The target is the growth inhibitor PemK from Alphaproteobacteria, possibly represented here by a single domain. Its binding site consists mostly of loops, with a few strand residues, and faces the second and third helices of an 89-residue minibinder.

Target sequence: MAIPPPRNGAVIRYAYLWREEKERGLIEARKDRPAAVVLAHKDAATGRIVTFVLPITHSPPADLSVVVEIPADAKAHLGLDGERSWIVCDEINRFSWPGYDLRPIPGARPARWEYGMLPRGLYEQAKALFLDCRKRGRAKVADRD

Starting binder: MSKLEKKRKKELESLIKEFEKLLKEFKKAIKKDDKKRAEIAFKYKELIEELKEMVEDADYSDEEDYENIKSYLEGLIDHVKVHIEKAKQ

A model of the two together, with the target as the first chain:
């Protein structure tokens, strides 16, 4: 059986392709990073789990209106480093779980691909901001399948 | 290594061999000028070396480690089978 799909709000290690990279013609992500699962659901027609993820970055965004900062206590709970991080909510990658961009967390024993769960409020905030960006025509979806 | 651990390792190695065989089949099914599927095949090829390293480094006495790796490999096998079907369409 395939690995169990993540719950909505899970933070996974993922080779996220940035919108800017894709527009430059890159076909591969430059590096792996934490990514927040907005939605993972089983497609009844194919039986595959379709997964949508937002990237998490240490790079302070130029436009703070499209990001949600992850509080330090949430980062500690996820086992992430102490550097400030933001969930970027104006772009998303879509893929079929588990897919070739899902990456193992280095050194983790037993093997795993998930850091943990966002707090519910933070998840809802990021999801709402993405949907708002989408409604305004300012969010891009990259299909990784 | 115990008898159980050796069995677990052989099972995961067999899954990698199946994945490699399916990747070869996928490459043959990709139509000329299908750049998207060629990209997918290339990413699977690069993943194989990471998968081999994961299977070599696994703790076969730890059931959770073994099951997590097995489930990941099985998921990738299923994923590549779907791509083979799509490529033939």
């Amino acid at each position: 059986m395939a690995i169990p799909p993540p719950r909505n709000g899970a933070v996974i290690r993922y080779a996220y392709l940035w919108r800017e990279e894709k527009e430059r013609g890159l076909i591969e992500a430059r590096k792996d990073r934490p990514a927040a699962v907005v939605l993972a659901h089983k497609d009844a027609a194919t039986g595959r789990i379709v997964t949508f993820v937002l990237p998490i970055t240490h790079s302070p965004p130029a436009d703070l209106s499209v990001v949600v900062e992850i509080p330090a206590d949430a980062k500690a709970h996820l086992g992430l480093d102490g550097e400030r991080s933001w969930i970027v909510c104006d772009e998303i990658n879509r893929f079929s779980w588990p897919g070739y961009d899902l990456r193992p967390i280095p050194g983790a024993r037993p093997a795993r691909w998930e850091y943990g769960m966002l707090p519910r409020g933070l998840y809802e905030q990021a999801k709402a901001l993405f949907l708002d960006c989408r409604k305004r025509g300012r969010a891009k979806v990259a299909d990784r399948d | 290594m115990s008898k159980l651990e050796k069995k677990r390792k052989k099972e995961l190695e067999s899954l990698i061999k199946e994945f490699e065989k399916l990747l070869k089949e996928f490459k043959k099914a990709i139509k000329k000028d299908d750049k998207k599927r060629a990209e997918i095949a290339f990413k699977y090829k690069e993943l194989i070396e990471e998968l081999k390293e994961m299977v070599e480094d696994a703790d076969y006495s730890d059931e959770e480690d073994y099951e997590n790796i097995k489930s990941y490999l099985e998921g990738l096998i299923d994923h590549v089978k779907v791509h083979i079907e799509k490529a033939k369409q």

All structures here, and the binding outcomes drawn from them, are computed rather than measured.

What does Y72Q do in the binder's third helix? It is predicted to destabilize the complex greatly. Y72 rests against target P98 and W113 and hydrogen-bonds to the backbone of target L102. The variant cannot be placed reliably, so the loss of aromatic packing is only a likely cause.

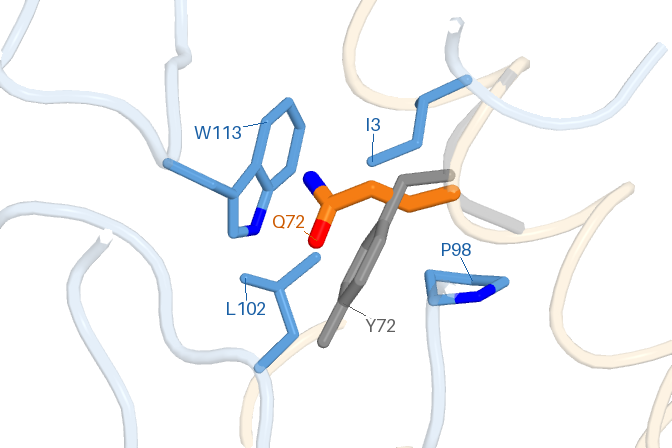
Y72Q laid onto the earlier pose near target I3, P98, L102 and W113, with the old side chain gray, the new one orange and target residues blue. Dashes in these pictures mark polar contacts in a single prediction; the description keeps to bonds found in a majority of the models.

How does F42N fare in the second helix? The prediction hardly moves, and the start remains the running best. F42 only grazes target E28 and asparagine finds no lasting partner, so little seems to be at stake.

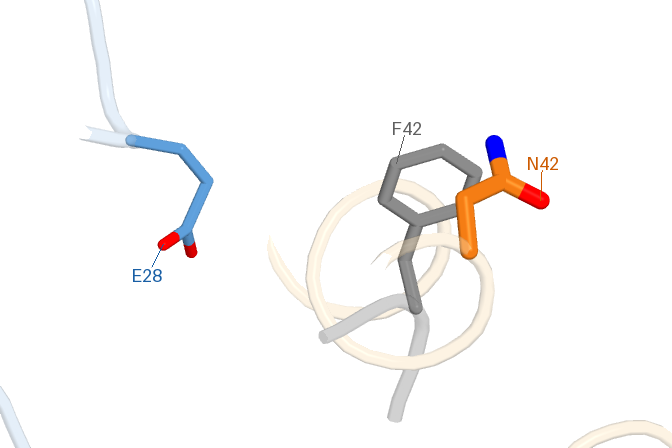
F42N beside target E28.

What follows from K43T, one position along? This variant comes out behind in the prediction. K43 forms a salt bridge with target D101, hydrogen-bonds to the backbone of target I27 and lies against target E28 and Y100. The short, neutral threonine keeps only Y100, suggesting that lysine's reach and charge outweigh its closeness to the positive target R144.

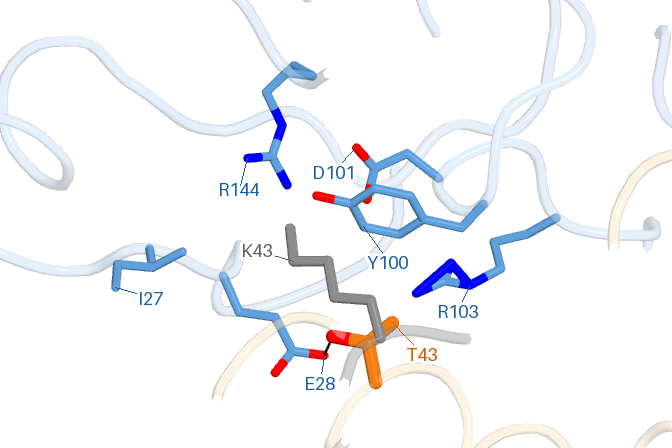
K43T with target I27, E28, Y100, D101, R103 and R144.

What happens with D65W in the third helix? It falls far behind in the prediction. D65 pairs with target R109, touches target P110 and hydrogen-bonds to the backbone of target A111. No dependable pose emerges with tryptophan, whose bulky, uncharged ring probably suits this loop poorly.

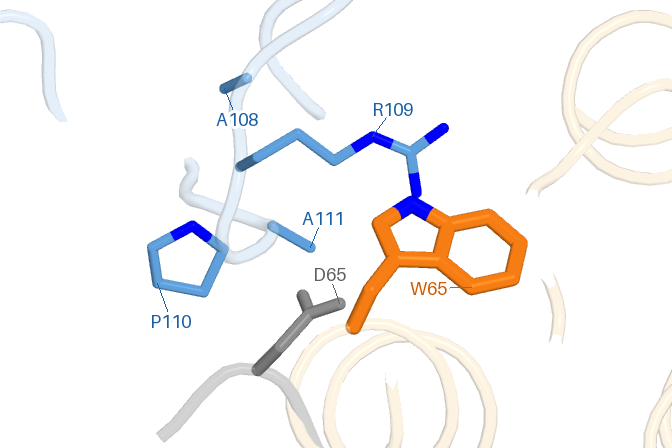
D65W at the target loop from A108 to A111.

How does the third-helix pair Y72Q+D78S perform? It is predicted to destabilize the complex severely, and its pose is uncertain. Binder D78 has only a glancing contact with target R48. Since Y72Q alone causes a large setback, the effect of D78S cannot be judged.

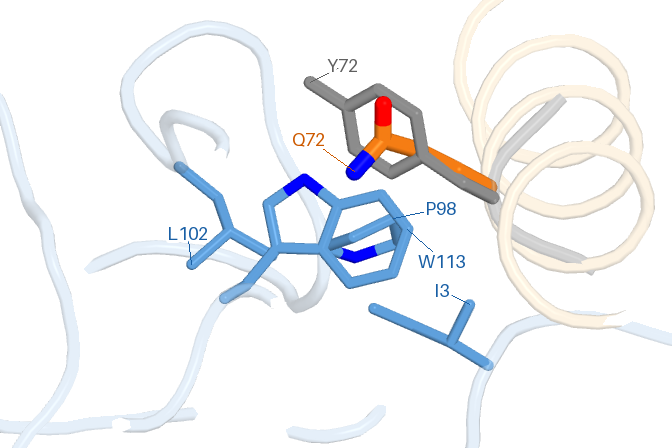
Y72Q laid onto the earlier pose, with target I3, P98, L102 and W113.

What about A58G, in the loop between the two helices? Predicted stability stays about level, and the replacement is not kept. Alanine and glycine both just brush target R109, although binder I69 loses its contact with target A111.

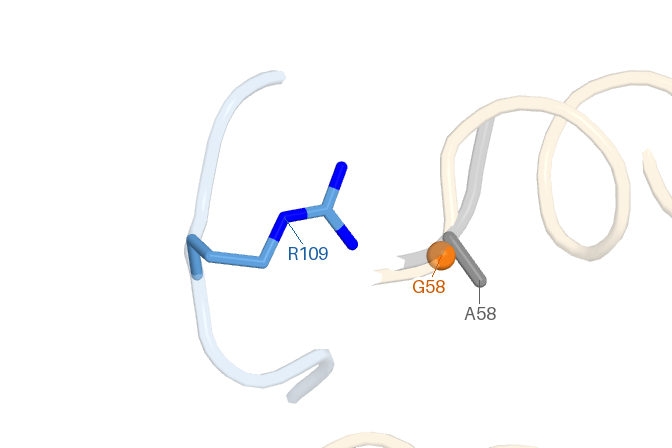
A58G near target R109.

Where does M54V, late in the second helix, leave the design? It comes out ahead in the prediction and becomes the running best. Methionine touches target P104 and W113, whereas valine touches only P104. Elsewhere, binder E50 gains a salt bridge with target R13, and binder L47 and Y72 gain packing against target R103 and L102, respectively, while binder D65 stops packing against target R109. The smaller side chain may let its neighbors settle closer.

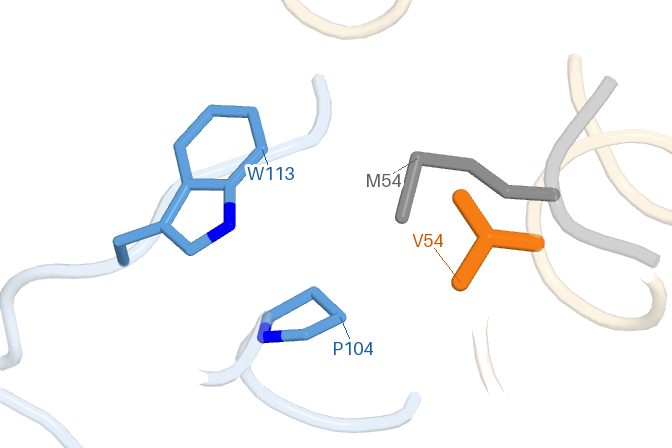
M54V with target P104 and W113.

What is the effect of L47F, midway along that helix? It is predicted to destabilize the complex sharply. Leucine contacts target Y100 and R103, but phenylalanine retains only R103. Other contacts vanish too, including that of binder Y72 with target P98, so the larger ring may disturb the fit beyond its own position.

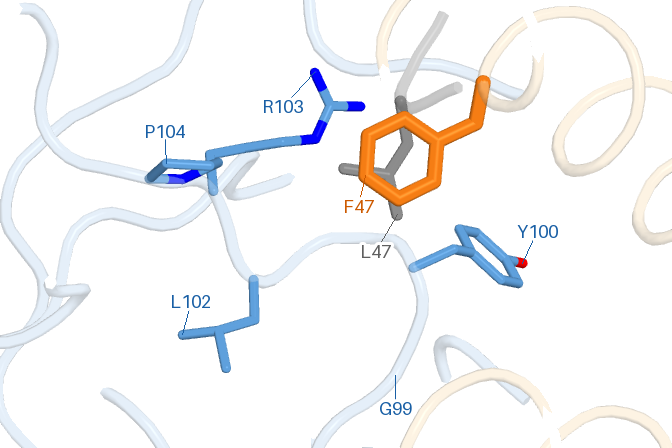
L47F among target G99, Y100, L102, R103 and P104.

How does G75S+H79Q fare in the third helix? The pair is predicted to stabilize the complex and is carried forward. Where G75 scarcely reaches the target, serine hydrogen-bonds to the backbone of target I3 and meets target P98. H79 bonds to the backbone of target S96, and glutamine extends this to the backbones of target W97 and G99. Both polar side chains seem suited to exposed backbone, but their contributions cannot be separated.

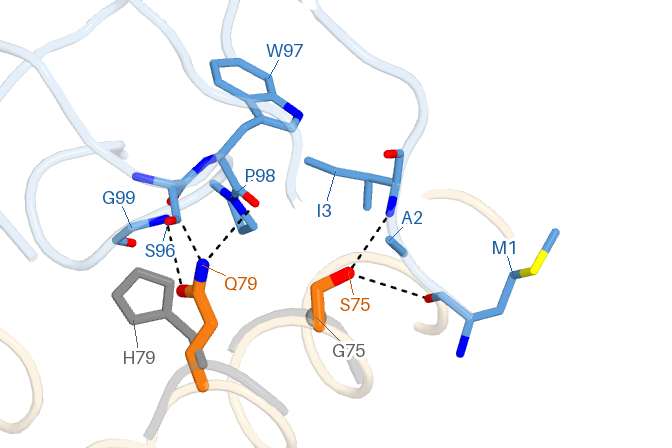
G75S+H79Q with target M1 to I3 and S96 to G99.

What if S75M then replaces that serine? The variant comes out behind in the prediction, so serine stays. Methionine touches target I3, P98, G99 and Y100 but gives up the hydrogen bond, and binder S71 and Y72 lose their packing against target I3 and P98, respectively. A long side chain here may crowd its neighbors.

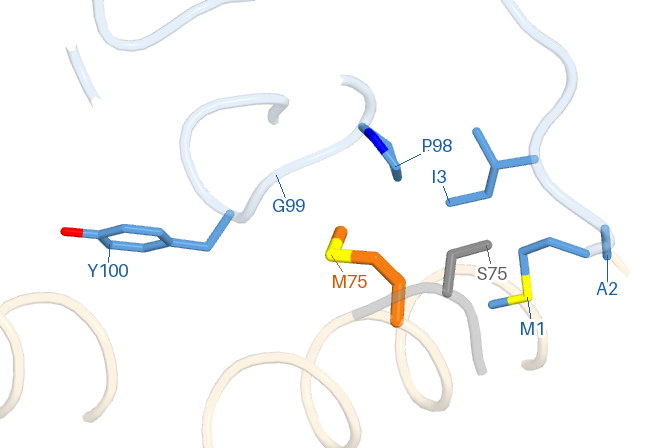
S75M with target M1 to I3 and P98 to Y100.

What does L76Y do next door? It is predicted to stabilize the complex and joins the running best. Leucine barely reaches target P98 and G99. Tyrosine lies against P98 and hydrogen-bonds to target W113 and the backbone of target L102, while binder Y72 gives up its own bond to L102 and gains contact with target W97. The longer, hydroxyl-tipped side chain appears to fill space and satisfy polar groups at once.

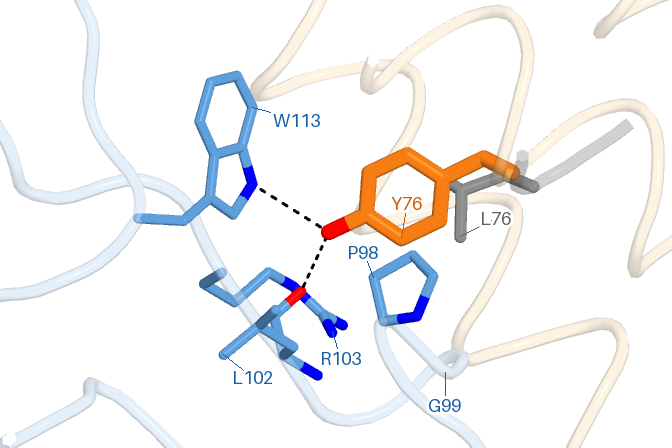
L76Y with target P98, G99, L102, R103 and W113.

How does Y72F compare in this setting? It is about even in the prediction, and tyrosine is retained. Both rings contact target I3, W97, P98 and W113. Together with Y72Q, this suggests that the ring matters more than the hydroxyl, at least once binder Y76 bonds to target L102.

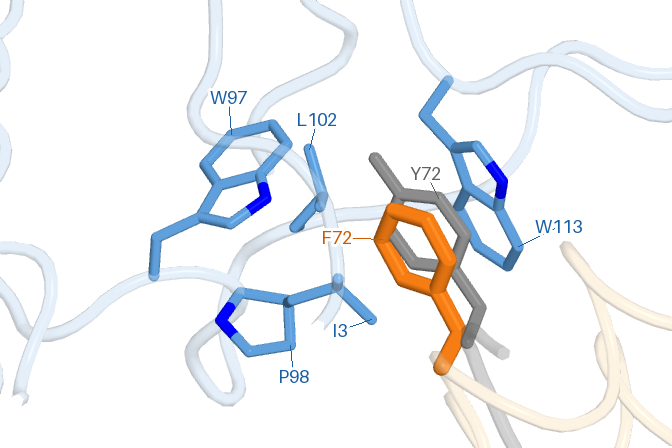
Y72F with target I3, W97, P98, L102 and W113.

What comes of F42K+Y76L, one replacement in each helix? The pair is predicted to destabilize the complex. Lysine adds a salt bridge to target E28 where phenylalanine has no steady contact, but leucine forfeits the hydrogen bonds to target L102 and W113. The earlier L76Y result points to the reversal as the likely cause.

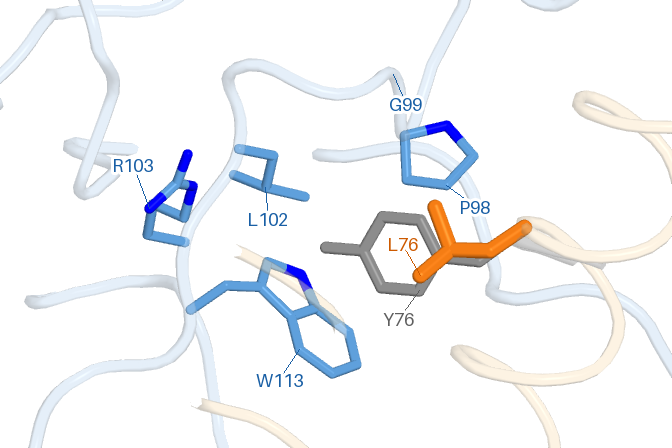
Y76L with target P98, G99, L102, R103 and W113.

How does Y44I+L47E do in the second helix? It comes out far behind in the prediction. Isoleucine still touches target Y100, and glutamate trades leucine's packing against target R103 for a salt bridge. Binder K43, however, no longer lies against target E28 or Y100. Poorer nonpolar packing may outweigh the new charge pair, though neither replacement is tested alone.

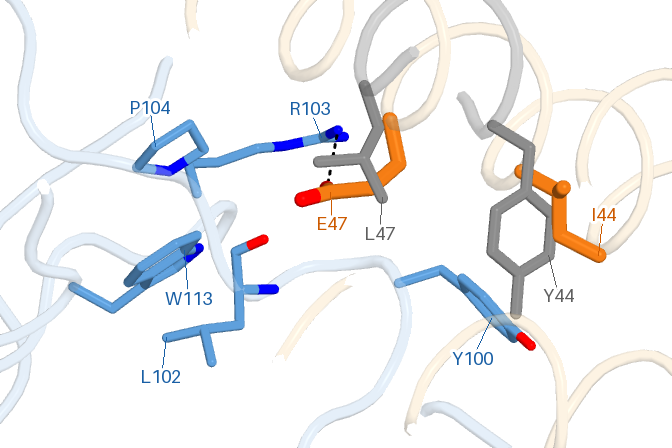
Y44I+L47E with target Y100, L102, R103, P104 and W113.

And Y44R+L47Y, at the same positions? This variant is predicted to destabilize the complex greatly. The new side chains keep the same partners, target Y100 and R103, but binder I40 and K43 both lose contact with Y100. Disturbed packing around that ring is a plausible reason, and either replacement could contribute.

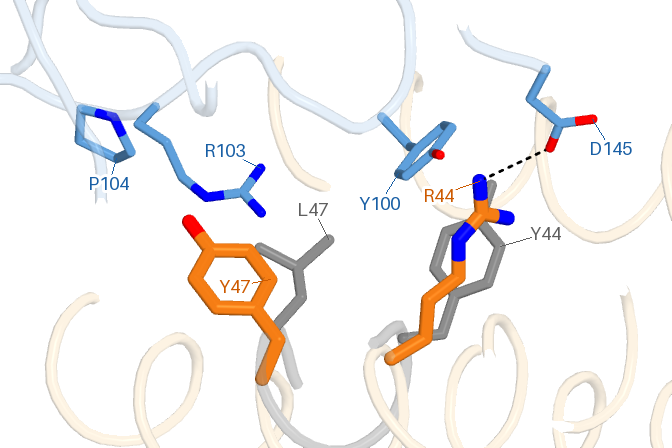
Y44R+L47Y, with the old binder laid onto the new pose, near target Y100, R103, P104 and D145.

What does D59E do in the connecting loop? It leaves the prediction essentially unchanged and is not adopted. The longer glutamate reaches target R109, whereas aspartate has no consistent partner, but the added contact brings no evident benefit.

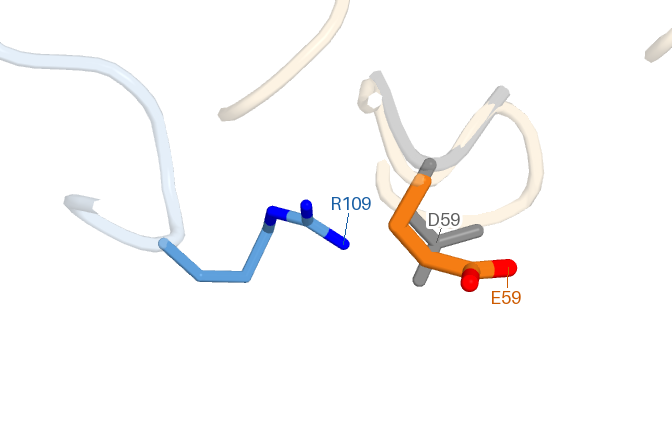
D59E beside target R109.

The best design overall carries M54V+G75S+L76Y+H79Q. It comes out far ahead of the start in the prediction, and its interface is modelled with confidence.

Final binder: MSKLEKKRKKELESLIKEFEKLLKEFKKAIKKDDKKRAEIAFKYKELIEELKEVVEDADYSDEEDYENIKSYLESYIDQVKVHIEKAKQ

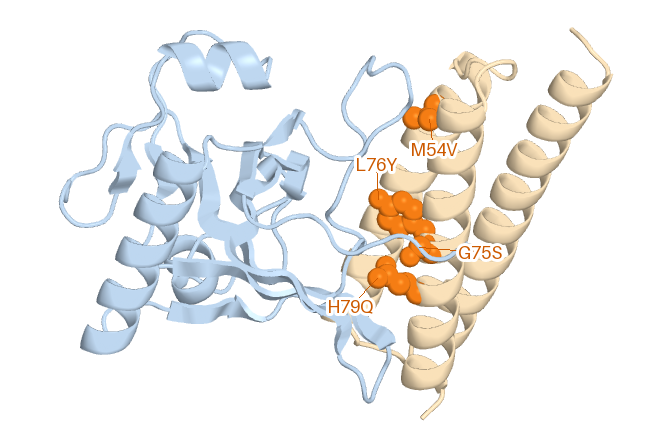
The final complex, with the target pale blue, the binder pale orange and the side chains that differ from the start as orange spheres.

The predictions favor a binder that combines close packing with backbone hydrogen bonds along the target stretch from S96 to P104. On the binder's third helix, that means an aromatic ring at 72 against target P98 and W113, a tyrosine at 76 bonding to target L102 and W113, and a small polar serine at 75 together with glutamine at 79. Aspartate at binder position 65 suits the target loop around A111. On the second helix, they favor a long, positive side chain at 43 for target E28 and D101, leucine at 47 against target R103 and a compact valine at 54 against target P104, with binder I40, K43 and Y44 gathered around target Y100.

They disfavor losing the ring at binder position 72, threonine at 43, leucine at 76, bulky residues at 47, 65 or 75, and both tested replacements of Y44 and L47 together. The single replacements at the peripheral positions 42, 58 and 59 make little predicted difference, and an added contact is no sure gain, especially when it costs packing nearby.